An aspartate sits in a loop of our target, a CGGC domain protein from Clostridium, just ahead of a helix. That loop, the helix and the neighbouring strands form the site for our binder, a nanobody.

Here is the target: MIIGIKYCGGCNPKYDRGNIVTKLISEFKDLTVELAKEGKTYDLIVVLCGCTSCCANHQNLHGKYGKVFILSDKDYSIISNAINNIMLQK

And here is the starting nanobody: QVQLQESGGGLVQPGGSLRLSCAASGFTFPIIHDSWVRQAPGKGLEVVSDINGSGTFIYYADSVRGRFTISRDNAKNTLYLQMNSLKPEDTAVYYCAKLVLGPSDTLKLYRGPGTQVTVSS

This is the structural model for those sequences.
């Protein structure tokens, strides 16, 4: 499973976005996690919004199973739920 | 080449204190994030605390907030976790971990072998 991470700019971060990535890699084995690139298809795009605002420049990123948006360090379960649902479909 | 080594674990009674250290060497790519991660018996990995590269953000899990303090000595390339008011629930193997942005923008987490912390009467 390949995960694309998008760090959104446009505001000062209100939470430690590295915490989200560390939790992700720690919980799930056999993930490939990288900064998301246009023209590459990922299984899931994780958009790390710095605050309640979110950038527009994720629109050209493609996730086979969609995108999830993280607004705070309380939102990690959104990612874990999405990954678990993808794993159930395989 | 890349090496992380934890130390300072051991057996303590409830209410006791320990200070964990993590010596790091061999990193050639930027370190985005330093973390302490623990695994209790029969449980998954839990991020206990982390500090970002600039030191502007620190995270603590709710279960340890107010009792544990993360710190870093960049001159010694050493990460610390001060653990106070220890509880039996804190019994785990504690790993230091470093999140690195590597080649092709791959995000990789490096962990040491861990140090055992046992809190028991």
């Amino acid at each position: 499973m390949i995960i694309g991470i998008k760090y959104c700019g446009g505001c000062n971060p209100k939470y430690d976005r590295g915490n989200i990535v560390t939790k992700l890699i720690s919980e799930f084995k056999d993930l490939t996690v990288e900064l998301a690139k246009e023209g590459k298809t990922y299984d899931l795009i994780v958009v790390l919004c710095g605050c309640t605002s979110c950038c527009a420049n994720h629109q050209n990123l493609h996730g086979k199973y969609g995108k999830v948006f993280i607004l705070s360090d309380k939102d990690y379960s959104i990612i874990s739920n999405a990954i678990n649902n993808i794993m159930l479909q395989k | 080449q890349v090496q992380l080594q934890e130390s300072g674990g051991g057996l303590v009674q409830p209410g006791g204190s320990l200070r964990l250290s993590c010596a790091a060497s061999g990193f050639t790519f930027p370190i985005i994030h330093d973390s302490w991660v623990r695994q209790a018996p029969g449980k998954g990995l839990e991020v206990v605390s982390d500090i970002n590269g600039s030191g502007t953000f620190i995270y603590y899990a709710d279960s340890v907030r107010g009792r544990f303090t993360i710190s870093r000595d960049n001159a010694k390339n050493t990460l610390y976790l001060q653990m106070n008011s220890l509880k039996p629930e804190d019994t785990a193997v504690y790993y230091c971990a470093k999140l690195v942005l590597g080649p092709s923008d791959t995000l990789k987490l490096y962990r040491g072998p861990g140090t055992q912390v046992t809190v028991s009467s």

Every structure and binding effect I describe is computed, not measured. Numbering runs sequentially along each chain, without an antibody scheme.

Our aspartate is D16. The nanobody's CDR1 and CDR2 face its loop and the helix, framework residues lean on the helix, and CDR3 pairs with a target strand through backbone hydrogen bonds. Each variant is built on the running best and compared with it.

We begin with L99->H + L107->F, which ranks worse. In the starting CDR3, L99 touches the target's V21, while L107 nestles against its I5, V21 and V33. The variant cannot be placed reliably. Polar histidine may suit this greasy patch poorly, but we cannot separate the two changes.

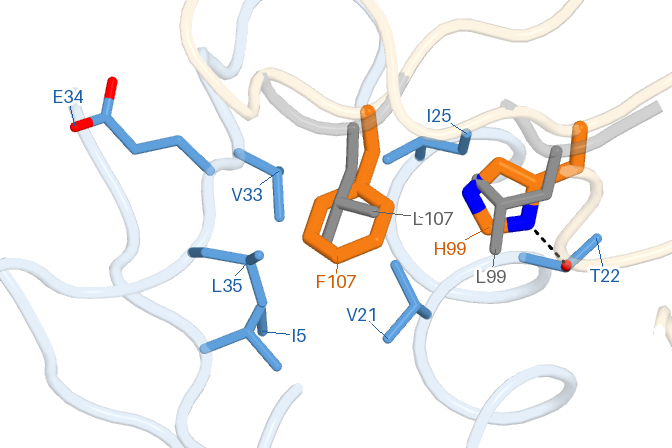
L99->H + L107->F near target I5, V21 and V33, with old side chains gray, new ones orange and target residues blue. Dashes in these pictures mark polar contacts in a single prediction; some don't hold up in repeat predictions, and the text doesn't count them.

With H33->N + L101->R, predicted affinity increases greatly. In CDR1, asparagine keeps histidine's hydrogen bond to target D16 and its contact with G18, but drops the bond to T22. R101 lies against target L35, as leucine does. Meanwhile, binder L99 gains contact with target G18, and binder L107 with target L35. Perhaps the smaller residue at 33 lets the surfaces settle closer, though either change could be responsible. Both carry forward.

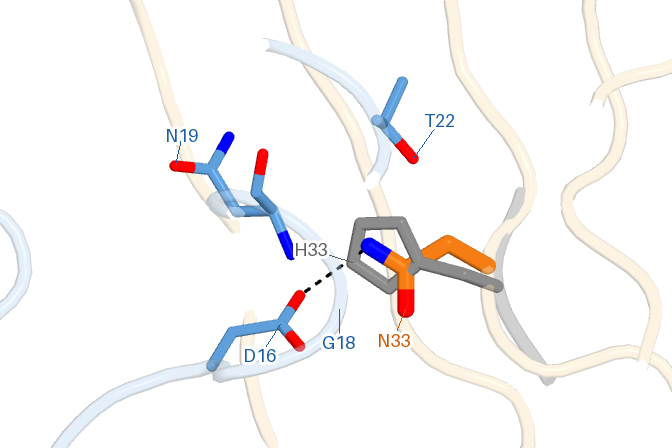
H33->N beside target D16, G18 and T22.

F57->R + L109->N ranks far worse. In the running best, F57 of CDR2 covers the target loop at K14, Y15 and D16, and L109 of CDR3 rests on the helix at T22 and I25. No dependable binding geometry emerges, so I can only infer that two hydrophobic supports are missed.

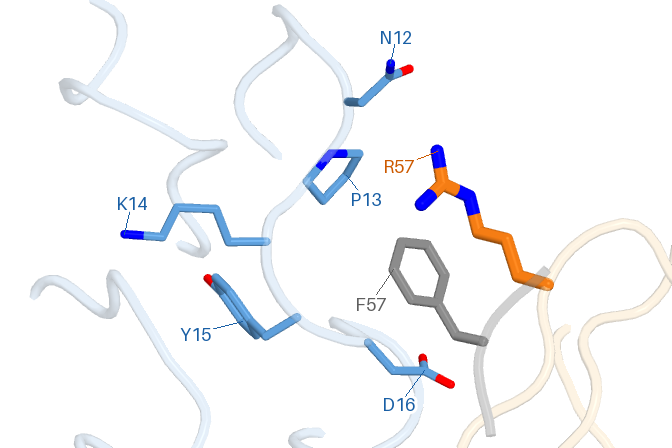
F57->R by the target loop from N12 to D16.

Next, L107->V + L109->I is predicted to be very harmful. V107 retains the backbone hydrogen bond to target V33 but no longer reaches I5 or V21, and I109 keeps target I25 while losing T22. New hydrogen bonds from binder N33 to the helix do not compensate. Both replacements branch close to the backbone, suggesting that reach and shape matter alongside hydrophobicity.

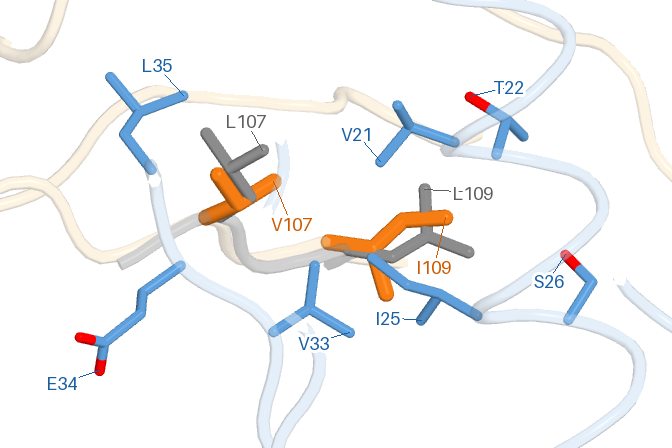
L107->V + L109->I among target V21, T22, I25 and V33.

For N33->R + R101->I, predicted affinity decreases sharply. Beforehand, N33 bonds to target D16 and R101 touches target L35; afterwards, the nanobody's placement is uncertain. Arginine looks like a natural partner for aspartate, but there may be too little room for it beside the helix.

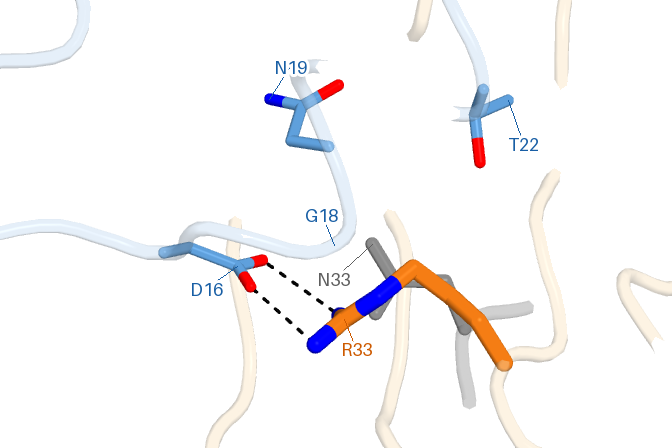
N33->R near target D16, G18 and N19.

F57->T + L107->F ranks about the same. Threonine holds on to target Y15 and D16 but loses K14. F107 keeps leucine's contacts and adds target E34, while binder Y59 picks up target D73. A loss and a gain may cancel, or both changes may be neutral. The running best stays.

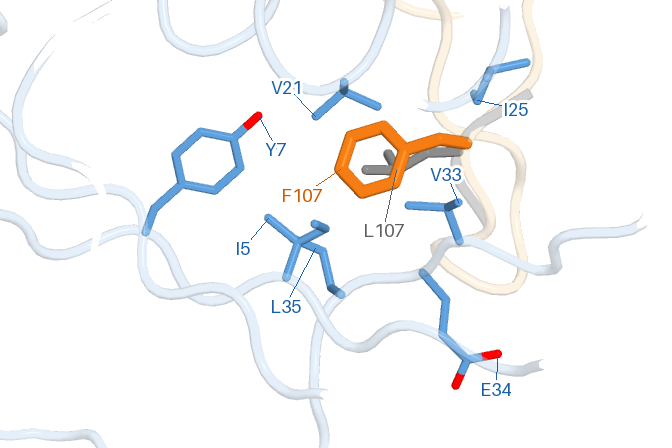
L107->F among target I5, Y7, V21 and V33.

G102->L + L107->F ranks better. Again the ring spans target I5, V21, V33, E34 and L35, with the backbone bond intact. Neither glycine nor leucine at 102 makes lasting contact with the target. Fuller packing at 107 is a plausible explanation, although L102 could influence the shape of CDR3. This pair joins the running best.

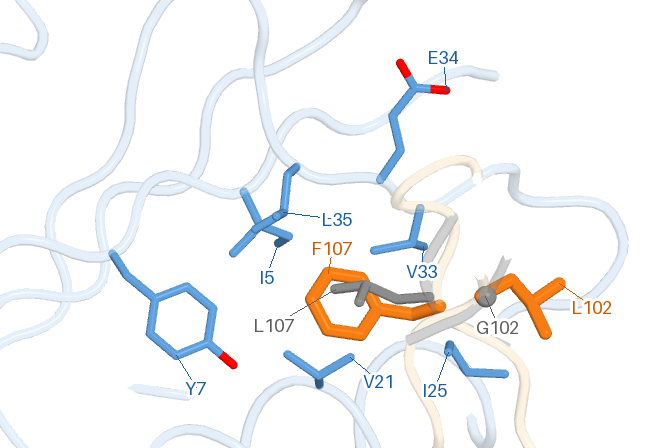
G102->L + L107->F, with target I5, V21 and V33 to L35.

T106->H + L109->M is predicted to be harmless, with no clear gain. Where T106 only grazes the target strand, histidine hydrogen-bonds to its E34. Methionine keeps target I25 but loses T22, so that contact can be spared in this setting, perhaps offset by the new bond. Neither change is kept.

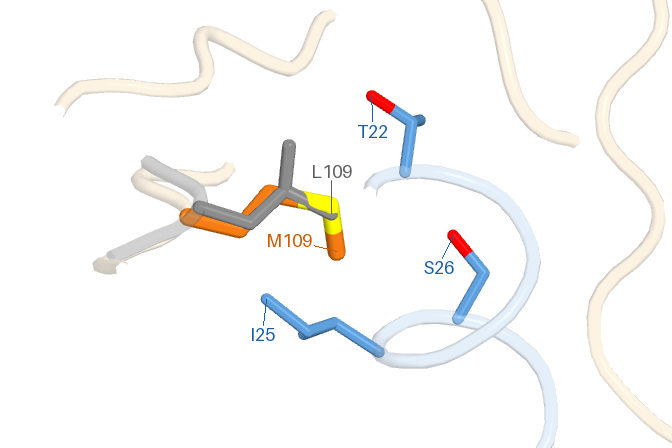
L109->M beside target T22, I25 and S26.

Predicted affinity decreases with N33->T + F107->I. Threonine reproduces asparagine's contacts with target D16 and G18. Isoleucine stays on the strands but loses target V21, while binder D105 gains target K37. The missing reach to the helix is my likelier explanation, echoing valine at 107.

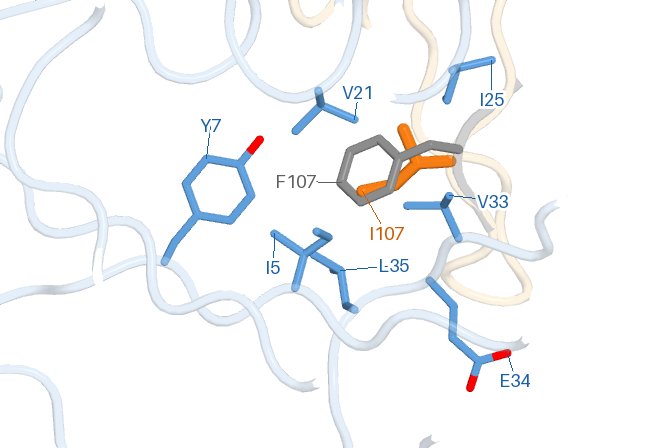
F107->I near target I5, V21, V33 and L35.

D50->F + D105->N ranks far worse. D50 in CDR2 sits near the like charge of target D16, yet hydrogen-bonds to target N19. Phenylalanine touches both without that bond, and binder N33 loses its bond to D16. N105 preserves the contacts with target L35. Disrupting this polar network seems to outweigh any relief from repulsion.

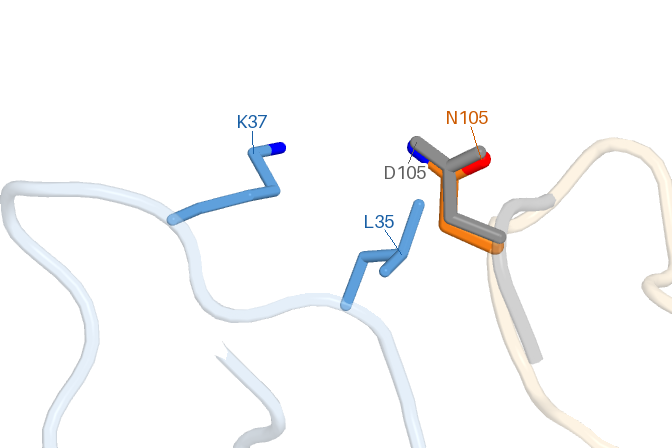
D105->N beside target L35 and K37.

Now take N33->Y + D105->Q, which is predicted to be very harmful. The original residues hydrogen-bond to target D16 and the backbone of target L35, respectively, and the variant gives no trustworthy arrangement to compare. As with arginine, bulk at 33 is a reasonable suspect.

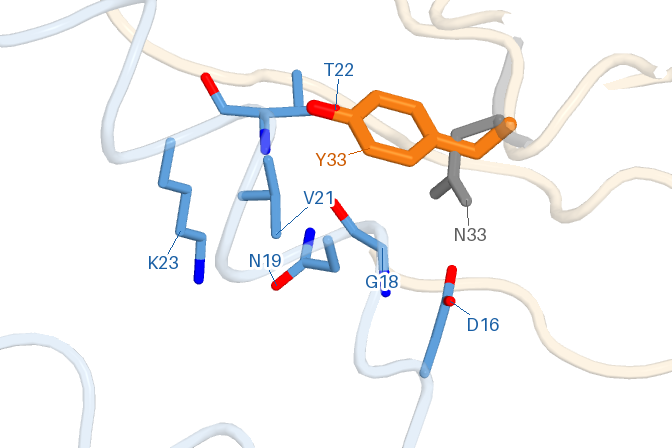
N33->Y, laid onto the earlier design's pose, near target D16, G18 and T22.

D50->Q + D105->G ranks worse. Glutamine keeps the hydrogen bond to target N19 and adds one to T22, but binder N33 again loses its bond to target D16, and binder Y59 slips off N19. Glycine maintains the backbone bond to target L35 without the packing. A local gain can evidently come with losses elsewhere.

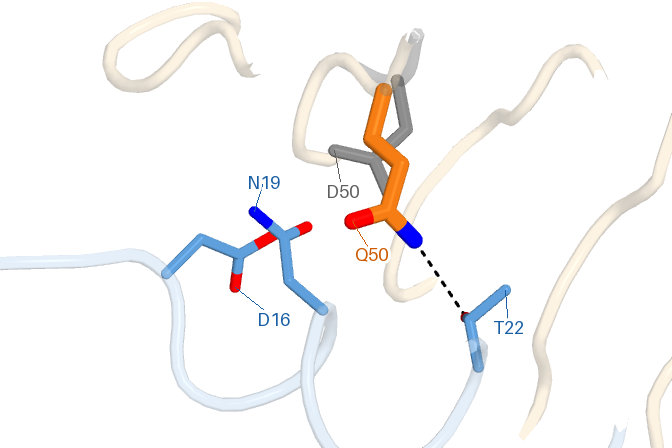
D50->Q among target D16, N19 and T22.

I31->T + S104->T leaves predicted affinity essentially unchanged. Position 31 has no persistent target contact with either side chain, and 104 only brushes target K37 before and after. These positions appear peripheral, and we keep the running best.

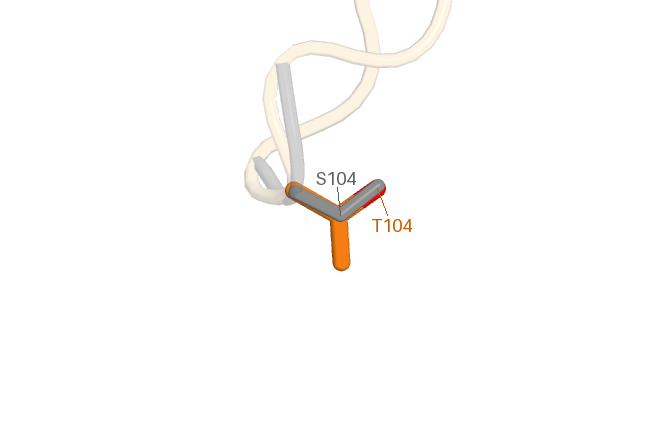
S104->T, with no target residue close enough to draw.

With T106->N + L109->T, predicted affinity decreases steeply. Position 106 still only skims the target strand. At 109, however, leucine's packing against target T22 and I25 dwindles to a faint touch on I25. A short, polar side chain probably leaves this part of the helix poorly covered.

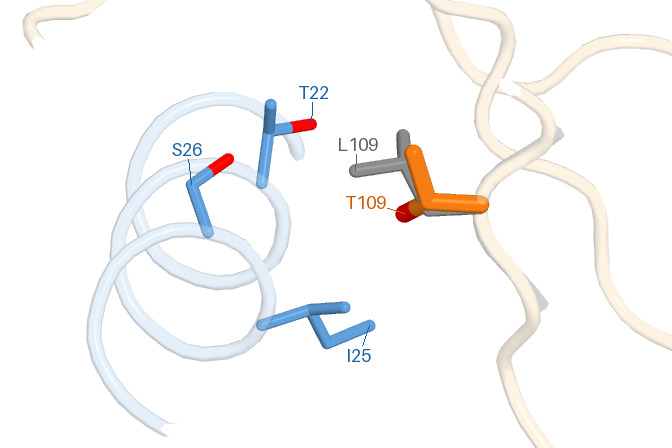
L109->T beside target T22, I25 and S26.

S35->L + F57->H ranks far worse. The binder's new leucine presses on target T22, which serine hardly reaches. Histidine gives up target K14, Y15 and D16 for a glancing contact with P13. Binder L45 and V47 lose their helix contacts at S26 and K23, and Y59 loses its hydrogen bond to target K23. Added bulk at 35 may wedge the surfaces apart, though the lost loop contacts could matter as much.

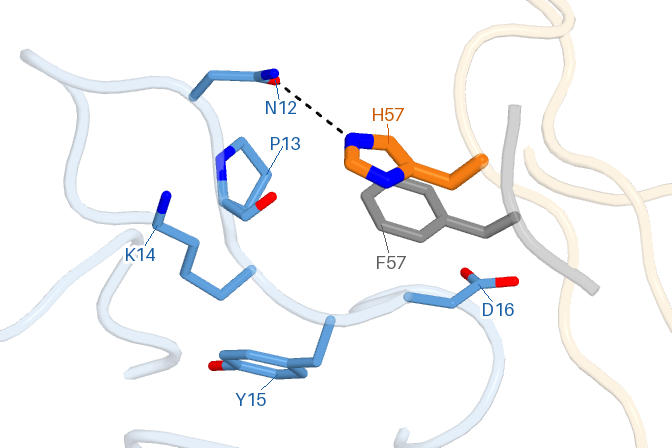
F57->H by the target loop from N12 to D16.

R101->E + D105->G is predicted to be harmful. Glutamate touches target L35 just as arginine does, while glycine again keeps the backbone bond and sheds the packing on L35. That loss, added flexibility or the charge reversal could each contribute.

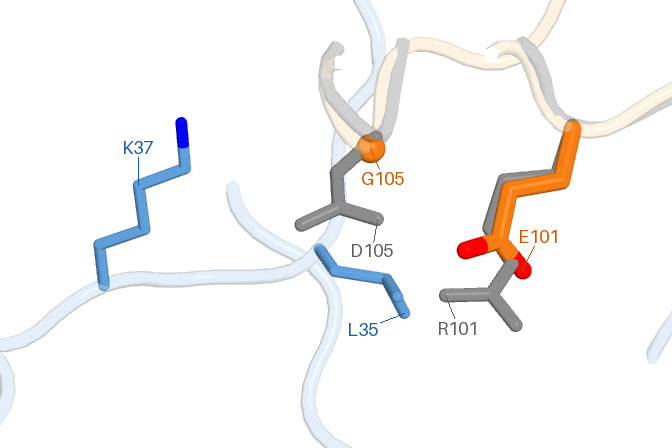
R101->E + D105->G near target L35 and K37.

The best design overall therefore carries H33->N + L101->R + G102->L + L107->F. It ranks far better than the start, and its interface is predicted with confidence.

Here is its sequence: QVQLQESGGGLVQPGGSLRLSCAASGFTFPIINDSWVRQAPGKGLEVVSDINGSGTFIYYADSVRGRFTISRDNAKNTLYLQMNSLKPEDTAVYYCAKLVRLPSDTFKLYRGPGTQVTVSS

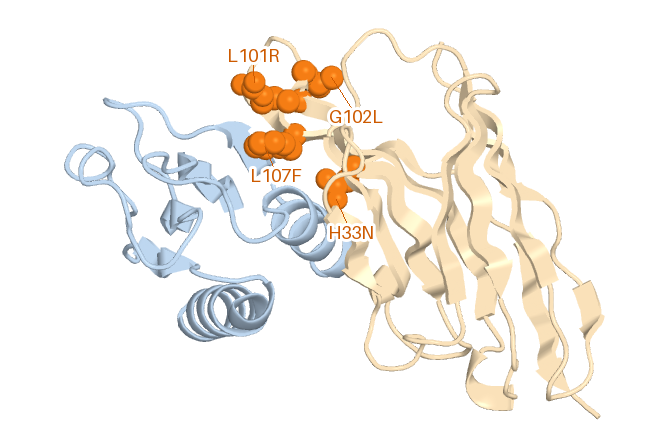
The whole final complex, target pale blue and binder pale orange, with side chains that differ from the start as orange spheres.

So what does this target want from a binder? The predictions favor a CDR3 whose backbone at 105 and 107 pairs with target L35 and V33. They favor a large hydrophobic residue at 107 that reaches target I5 and V21, with leucine at 99 and leucine, or possibly methionine, at 109 covering the helix. R101, L102 and D105 belong to the preferred combination, though their separate contributions are unresolved.

Around target D16 and N19, the preference is for compact hydrogen-bonding partners, N33 and D50. Beside them, binder F57 covers the loop, while L45, V47 and Y59 rest on the helix. Remembering that every change here comes paired with another, the things to avoid are bulk at binder positions 33, 35 and 50, shortened reach at 107, small polar residues at 109, and glycine at 105.